User: What is the target, and where does the binder sit on it?

Advisor: It is a DUF3887 domain-containing protein from Acinetobacter sp. ANC 3832. The site combines a largely hydrophobic helical surface with neighbouring strands and loops. Everything said here about structures and binding comes from computational prediction, not measurement.

User: The binder is a nanobody, and both chains are numbered sequentially.

Target: MPLSACEKIKDTILNKLEAQIPESSTAQNEKAEQLYHAVIQRDIGNIHTLVGPNIRVELDQKPDVLKAVFEILPNYEAKNPSIVMTMKAIEPPLGKVTKIGYKYDYPNQPILFSVVYKGHDGGDEIVGFWVQPL

Starting nanobody: QVQLVESGGGLVQPGGSLRLSCAASGFTFSDYIMNWYRQVPGQGLEWVTSIDTDGSTLYADSVKGRFTVSRDNPKSTVSLQMNSLKPEDTGVYYCMARLSAFFGIVHWGQGTQVTVSS

How do they meet?

Advisor: The nanobody's CDR3 pairs its backbone with the target strand carrying Phe129 and Val131, and lays side chains against the helices. Framework residue Tyr37 hydrogen-bonds to target Glu91 and Lys99. This design is the first incumbent, the best so far, against which a replacement is compared.

User: What does F102Y do in CDR3?

Advisor: Predicted affinity holds steady. Tyrosine gives up phenylalanine's packing on target Glu58 and Pro93, but still touches Asn54 and Leu94 and keeps the backbone hydrogen bonds to Glu58 and Phe129. The added hydroxyl seems tolerated, but is not adopted.

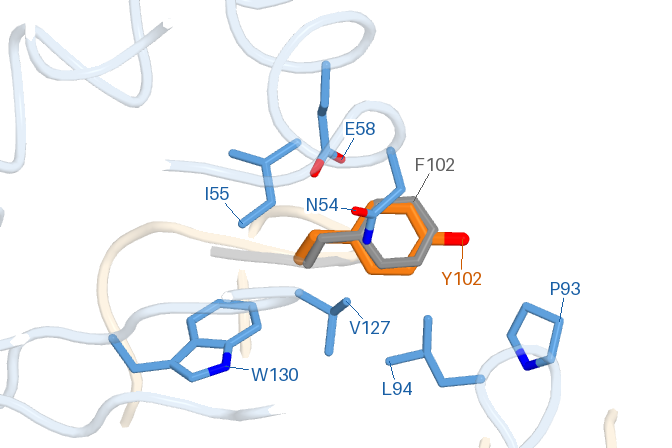
F102Y near target Asn54, Glu58 and Leu94, with the old side chain gray, the new orange and target residues blue. Here and below, any dashes link polar atoms that lie close in one sampled model; the text counts only contacts that most of the models share.

User: And F103I, next door?

Advisor: By the model, it is about as likely to bind. Phe103 nestles among target Ile55, Glu58, Leu59, Val65, Leu66 and Phe129. Isoleucine loses the Leu66 and Glu58 packing, but reaches Gly128 and gains a backbone hydrogen bond to Glu58. A smaller hydrophobe apparently suffices, though Phe103 stays.

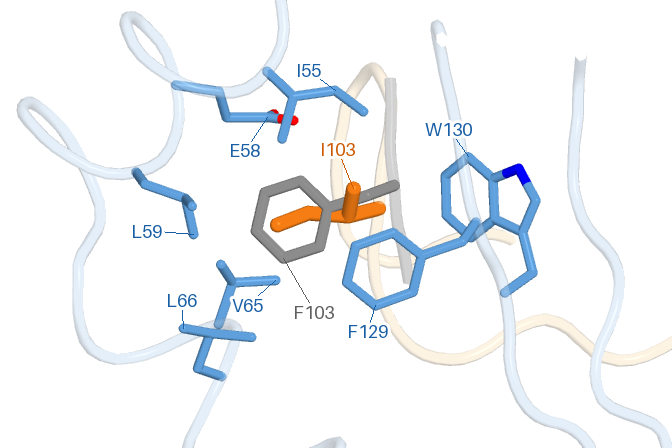
F103I among target Ile55, Leu59, Val65 and Phe129.

User: What about L58I in CDR2?

Advisor: Expected binding is essentially unchanged. Leucine rests on target Pro92, whereas isoleucine only grazes it, suggesting that this contact matters little.

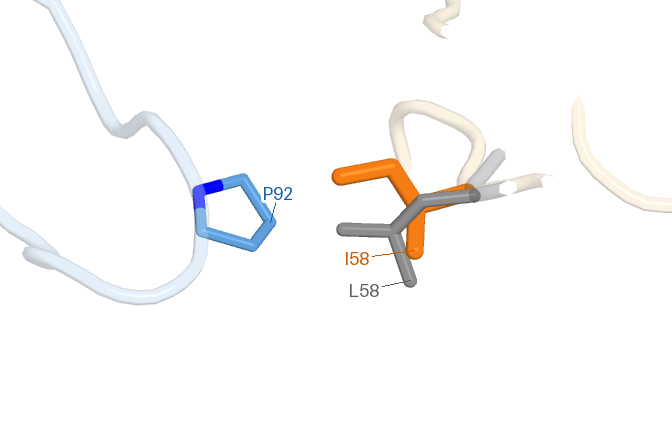
L58I beside target Pro92.

User: Back in CDR3, how does G104L fare?

Advisor: Predicted affinity falls sharply. Gly104 makes backbone hydrogen bonds with target Phe129 and Val131, but with leucine the model finds no reliable placement for the nanobody. Such close strand pairing probably leaves no room for a bulky side chain.

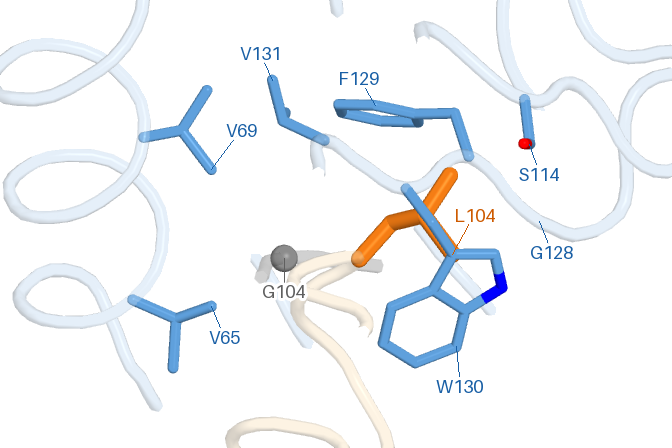
G104L overlaid on the incumbent's pose, near target Val65, Val69 and Phe129.

User: What happens with V106S?

Advisor: It is expected to bind about equally well. Serine loses valine's contact with target Gln132, but retains the packing on Trp130 and the backbone bond to Val131. Valine's hydrophobic branch looks dispensable, but the incumbent stands.

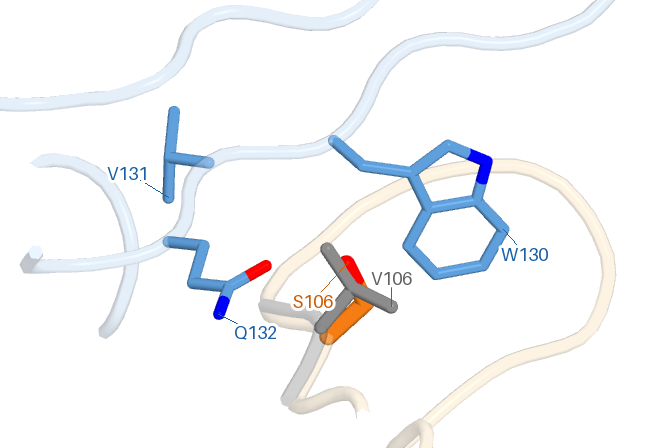
V106S beside target Trp130, Val131 and Gln132.

User: And L99Q, earlier in the loop?

Advisor: Predicted affinity rises, making this the new incumbent. Leucine and glutamine both lie against target Val65, so the contacts do not explain the gain. Perhaps a polar tip suits a partly exposed position.

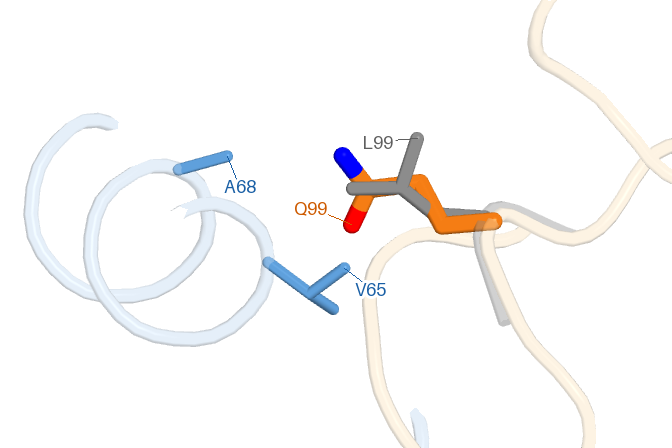
L99Q near target Val65 and Ala68.

User: With Gln99 carried forward, what does F103W do?

Advisor: This design is expected to be a weaker binder. Tryptophan touches the same target residues as phenylalanine and adds a hydrogen bond to Glu58, while binder Ile105 gains packing. However, binder Ala101 and Phe102 lose their backbone bonds to Glu58, so the larger ring may be displacing the loop.

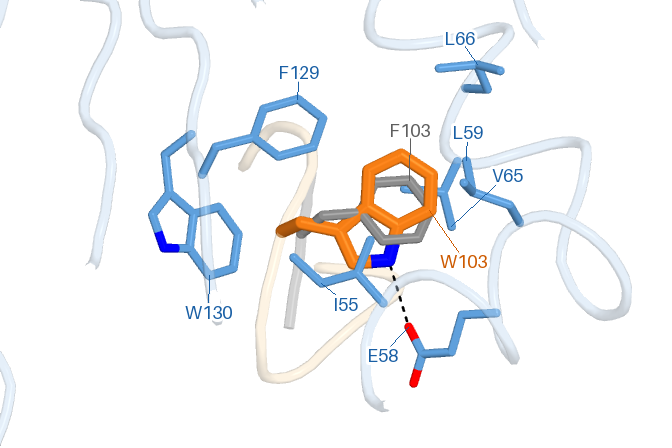
F103W among target Ile55, Glu58, Leu66 and Phe129.

User: How does G104S compare?

Advisor: It is less likely to bind, by the model. Serine preserves the pairing with target Phe129 and Val131. Yet despite new contacts elsewhere, binder Ala101 and Phe102 lose their bonds to target Glu58, and Tyr37 its bond to target Lys99. Even a small side chain seems to shift the fit.

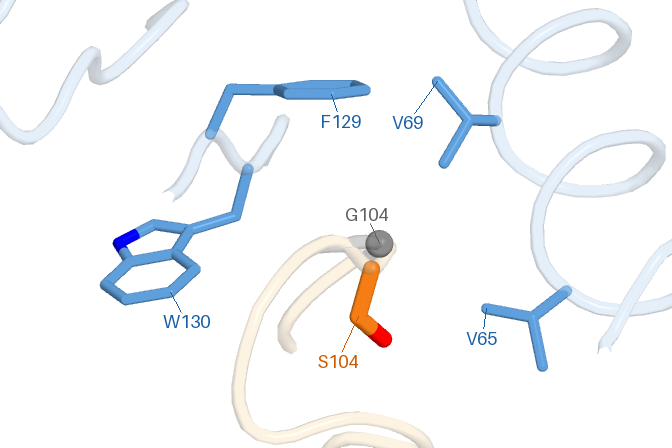
G104S near target Val65, Val69 and Phe129.

User: What about I105L?

Advisor: Predicted affinity stays level. Leucine keeps isoleucine's contacts with target Ala68 and Ile72 and adds Val69 and Val131, while binder His107 comes away from target Pro133. Either aliphatic shape appears to suit this nonpolar patch, and Ile105 remains.

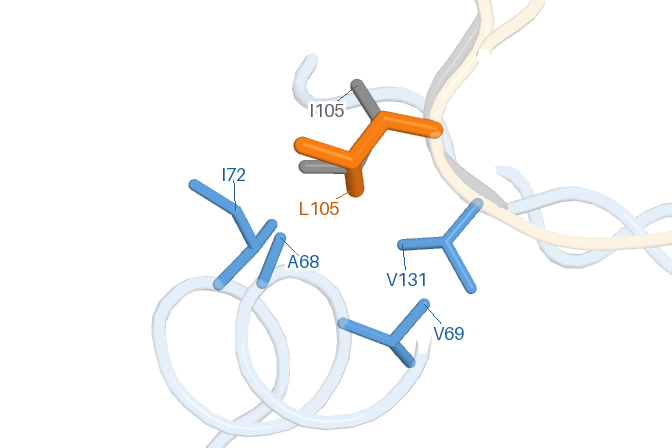
I105L against target Ala68, Val69, Ile72 and Val131.

User: What comes of F102K?

Advisor: The model expects a weaker binder. Lysine keeps the backbone bonds and the contact with target Asn54, but trades Pro93 and Leu94 for Ile55 and Glu58. It forms no salt bridge with Glu58, and a flexible charged chain probably covers this surface less well than a ring.

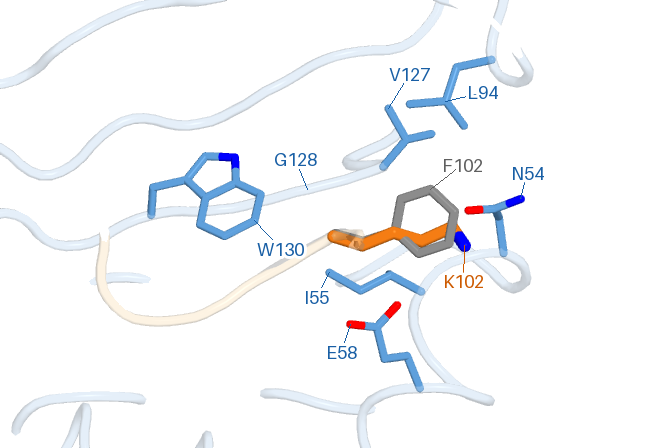
F102K near target Asn54, Ile55, Glu58 and Leu94.

User: And F103D?

Advisor: It is far less likely to bind, by the model, which yields no trustworthy arrangement of the complex. Aspartate would put a negative charge into phenylalanine's hydrophobic pocket, close to target Glu58, which is presumably costly.

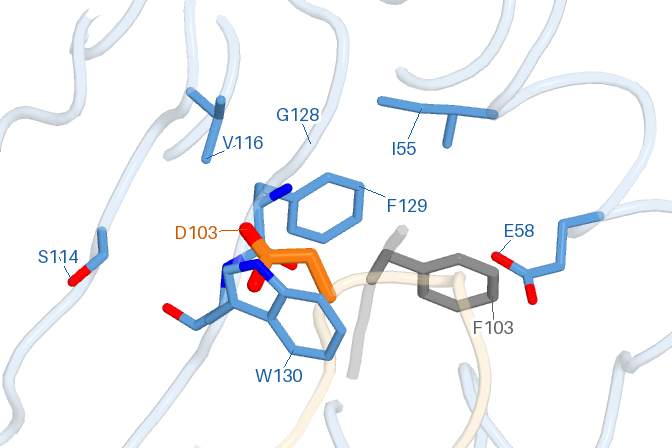
F103D overlaid on the incumbent's pose, near target Ile55, Glu58 and Phe129.

User: What does G104D give?

Advisor: A much weaker binder is expected. The model cannot dock it with confidence, so there are no new contacts to read. Aspartate likely crowds glycine's pairing with target Phe129 and Val131 while also burying a charge.

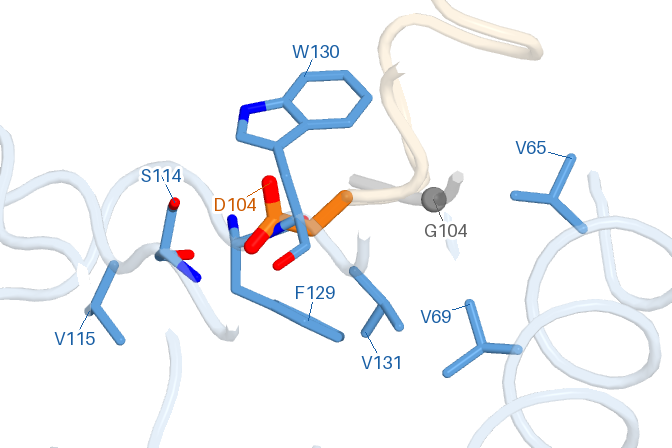
G104D overlaid on the incumbent's pose, near target Val69, Phe129 and Val131.

User: How about V106Q?

Advisor: This design is more likely to bind, by the model, and becomes the incumbent. Like serine, glutamine keeps the contacts with target Trp130 and Val131 and loses Gln132, so contacts alone do not account for the improvement. Its greater length may let it lie better along the tryptophan ring.

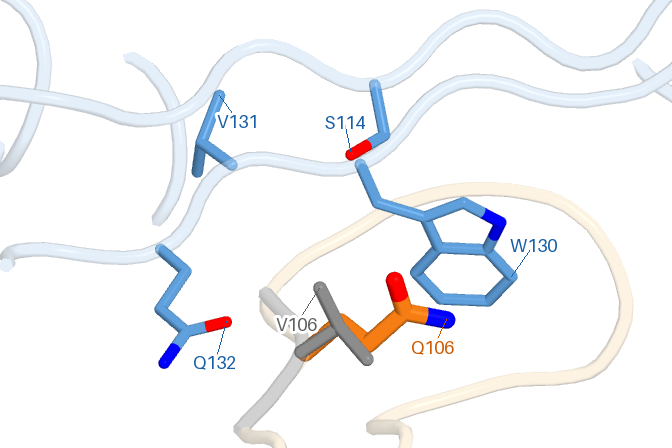
V106Q beside target Trp130, Val131 and Gln132.

User: With Gln99 and Gln106 in place, what does I105W do?

Advisor: Predicted affinity falls. Tryptophan keeps isoleucine's contact with target Ile72 but loses Ala68, and binder Arg98 ends up near the similarly charged target Lys99. The ring is probably too large for a patch that accepts leucine.

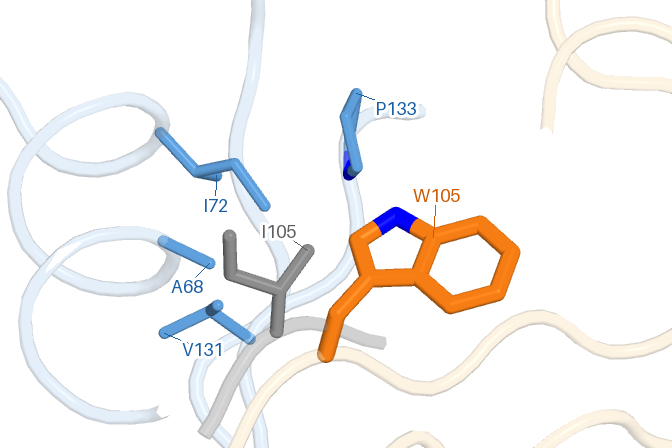
I105W near target Ala68, Ile72 and Pro133.

User: And F102M?

Advisor: It is expected to bind more weakly. Methionine keeps the backbone bonds and reaches target Ile55, Glu58 and Val127, but, like lysine, lets go of Pro93 and Leu94. Since tyrosine retains Leu94 at no predicted cost, a ring reaching that residue may matter more than hydrophobicity alone.

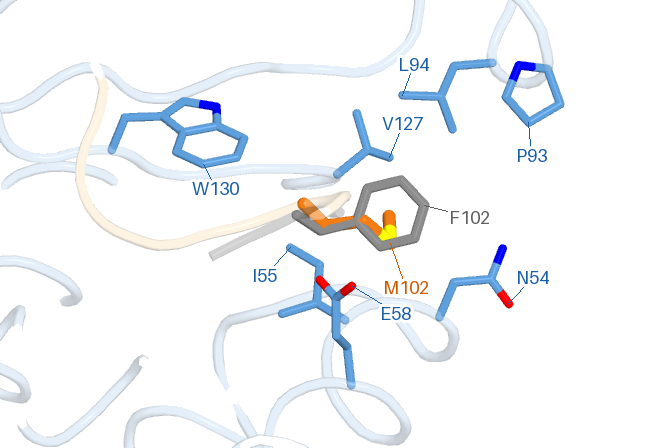
F102M near target Ile55, Pro93, Leu94 and Val127.

User: What about R98K, at the base of CDR3?

Advisor: Predicted affinity hardly moves. Lysine lies against target Trp130 as arginine does, and binder Ser100 gains a hydrogen bond to target Glu58. Either long, positive side chain seems to suit the aromatic ring, and Arg98 is kept.

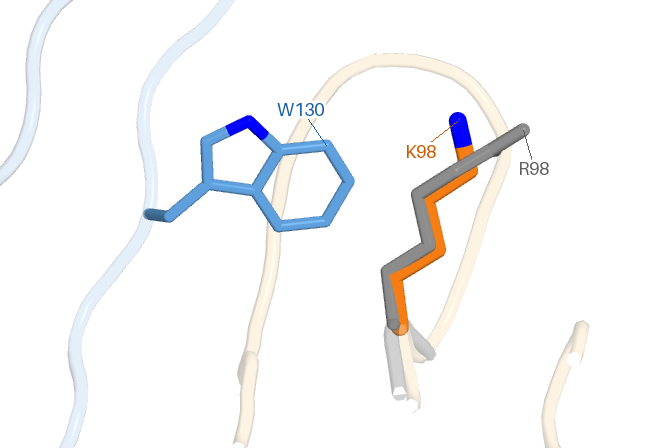
R98K beside target Trp130.

User: And R98W?

Advisor: Predicted affinity falls steeply. Tryptophan still touches target Trp130, and CDR3 even gains contacts, but binder Tyr37 loses its hydrogen bonds to target Glu91 and Lys99, and Trp47 leaves Glu91. The rigid bulk may lever the framework away, and losing the positive charge could also contribute.

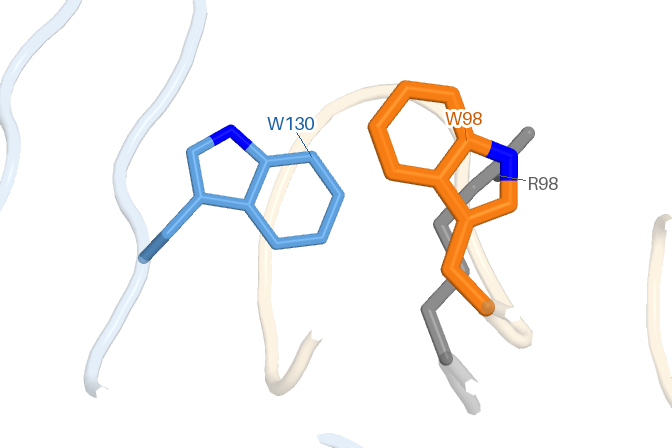
R98W beside target Trp130.

User: Which design comes out best overall?

Advisor: The one carrying L99Q+V106Q. It is expected to be a much stronger binder than the start, and its interface is modelled with confidence.

Final nanobody: QVQLVESGGGLVQPGGSLRLSCAASGFTFSDYIMNWYRQVPGQGLEWVTSIDTDGSTLYADSVKGRFTVSRDNPKSTVSLQMNSLKPEDTGVYYCMARQSAFFGIQHWGQGTQVTVSS

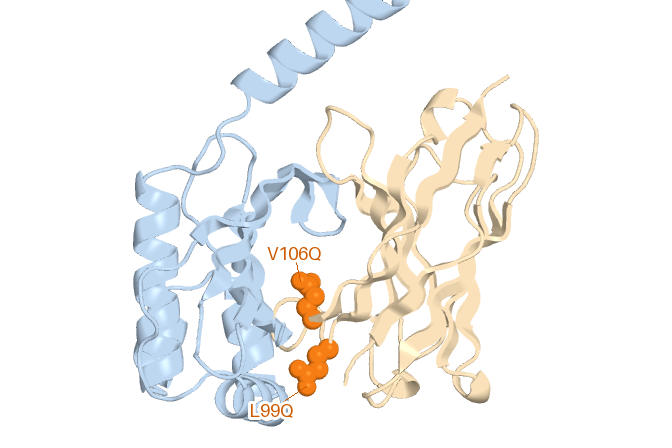
The final complex, with the target pale blue, the binder pale orange and the side chains that differ from the start as orange spheres.

User: So what does this target want from a binder?

Advisor: The predictions favor a CDR3 that pairs its backbone with target Phe129 and Val131, with glycine at binder position 104. Around that glycine, they favor an aromatic ring at 102 reaching target Leu94, phenylalanine or isoleucine at 103 in the hydrophobic pocket, and isoleucine or leucine at 105 against target Ala68 and Ile72. Arginine or lysine at 98 suits target Trp130, and glutamine is preferred at 99 and 106, for reasons the contacts leave open.

They argue against side chains at 104, aspartate at 103, lysine or methionine at 102, and tryptophan at 98, 103 or 105. Extra contacts do not reliably raise predicted affinity, especially when they cost the loop's backbone bonds to target Glu58 or binder Tyr37's bonds to target Glu91 and Lys99.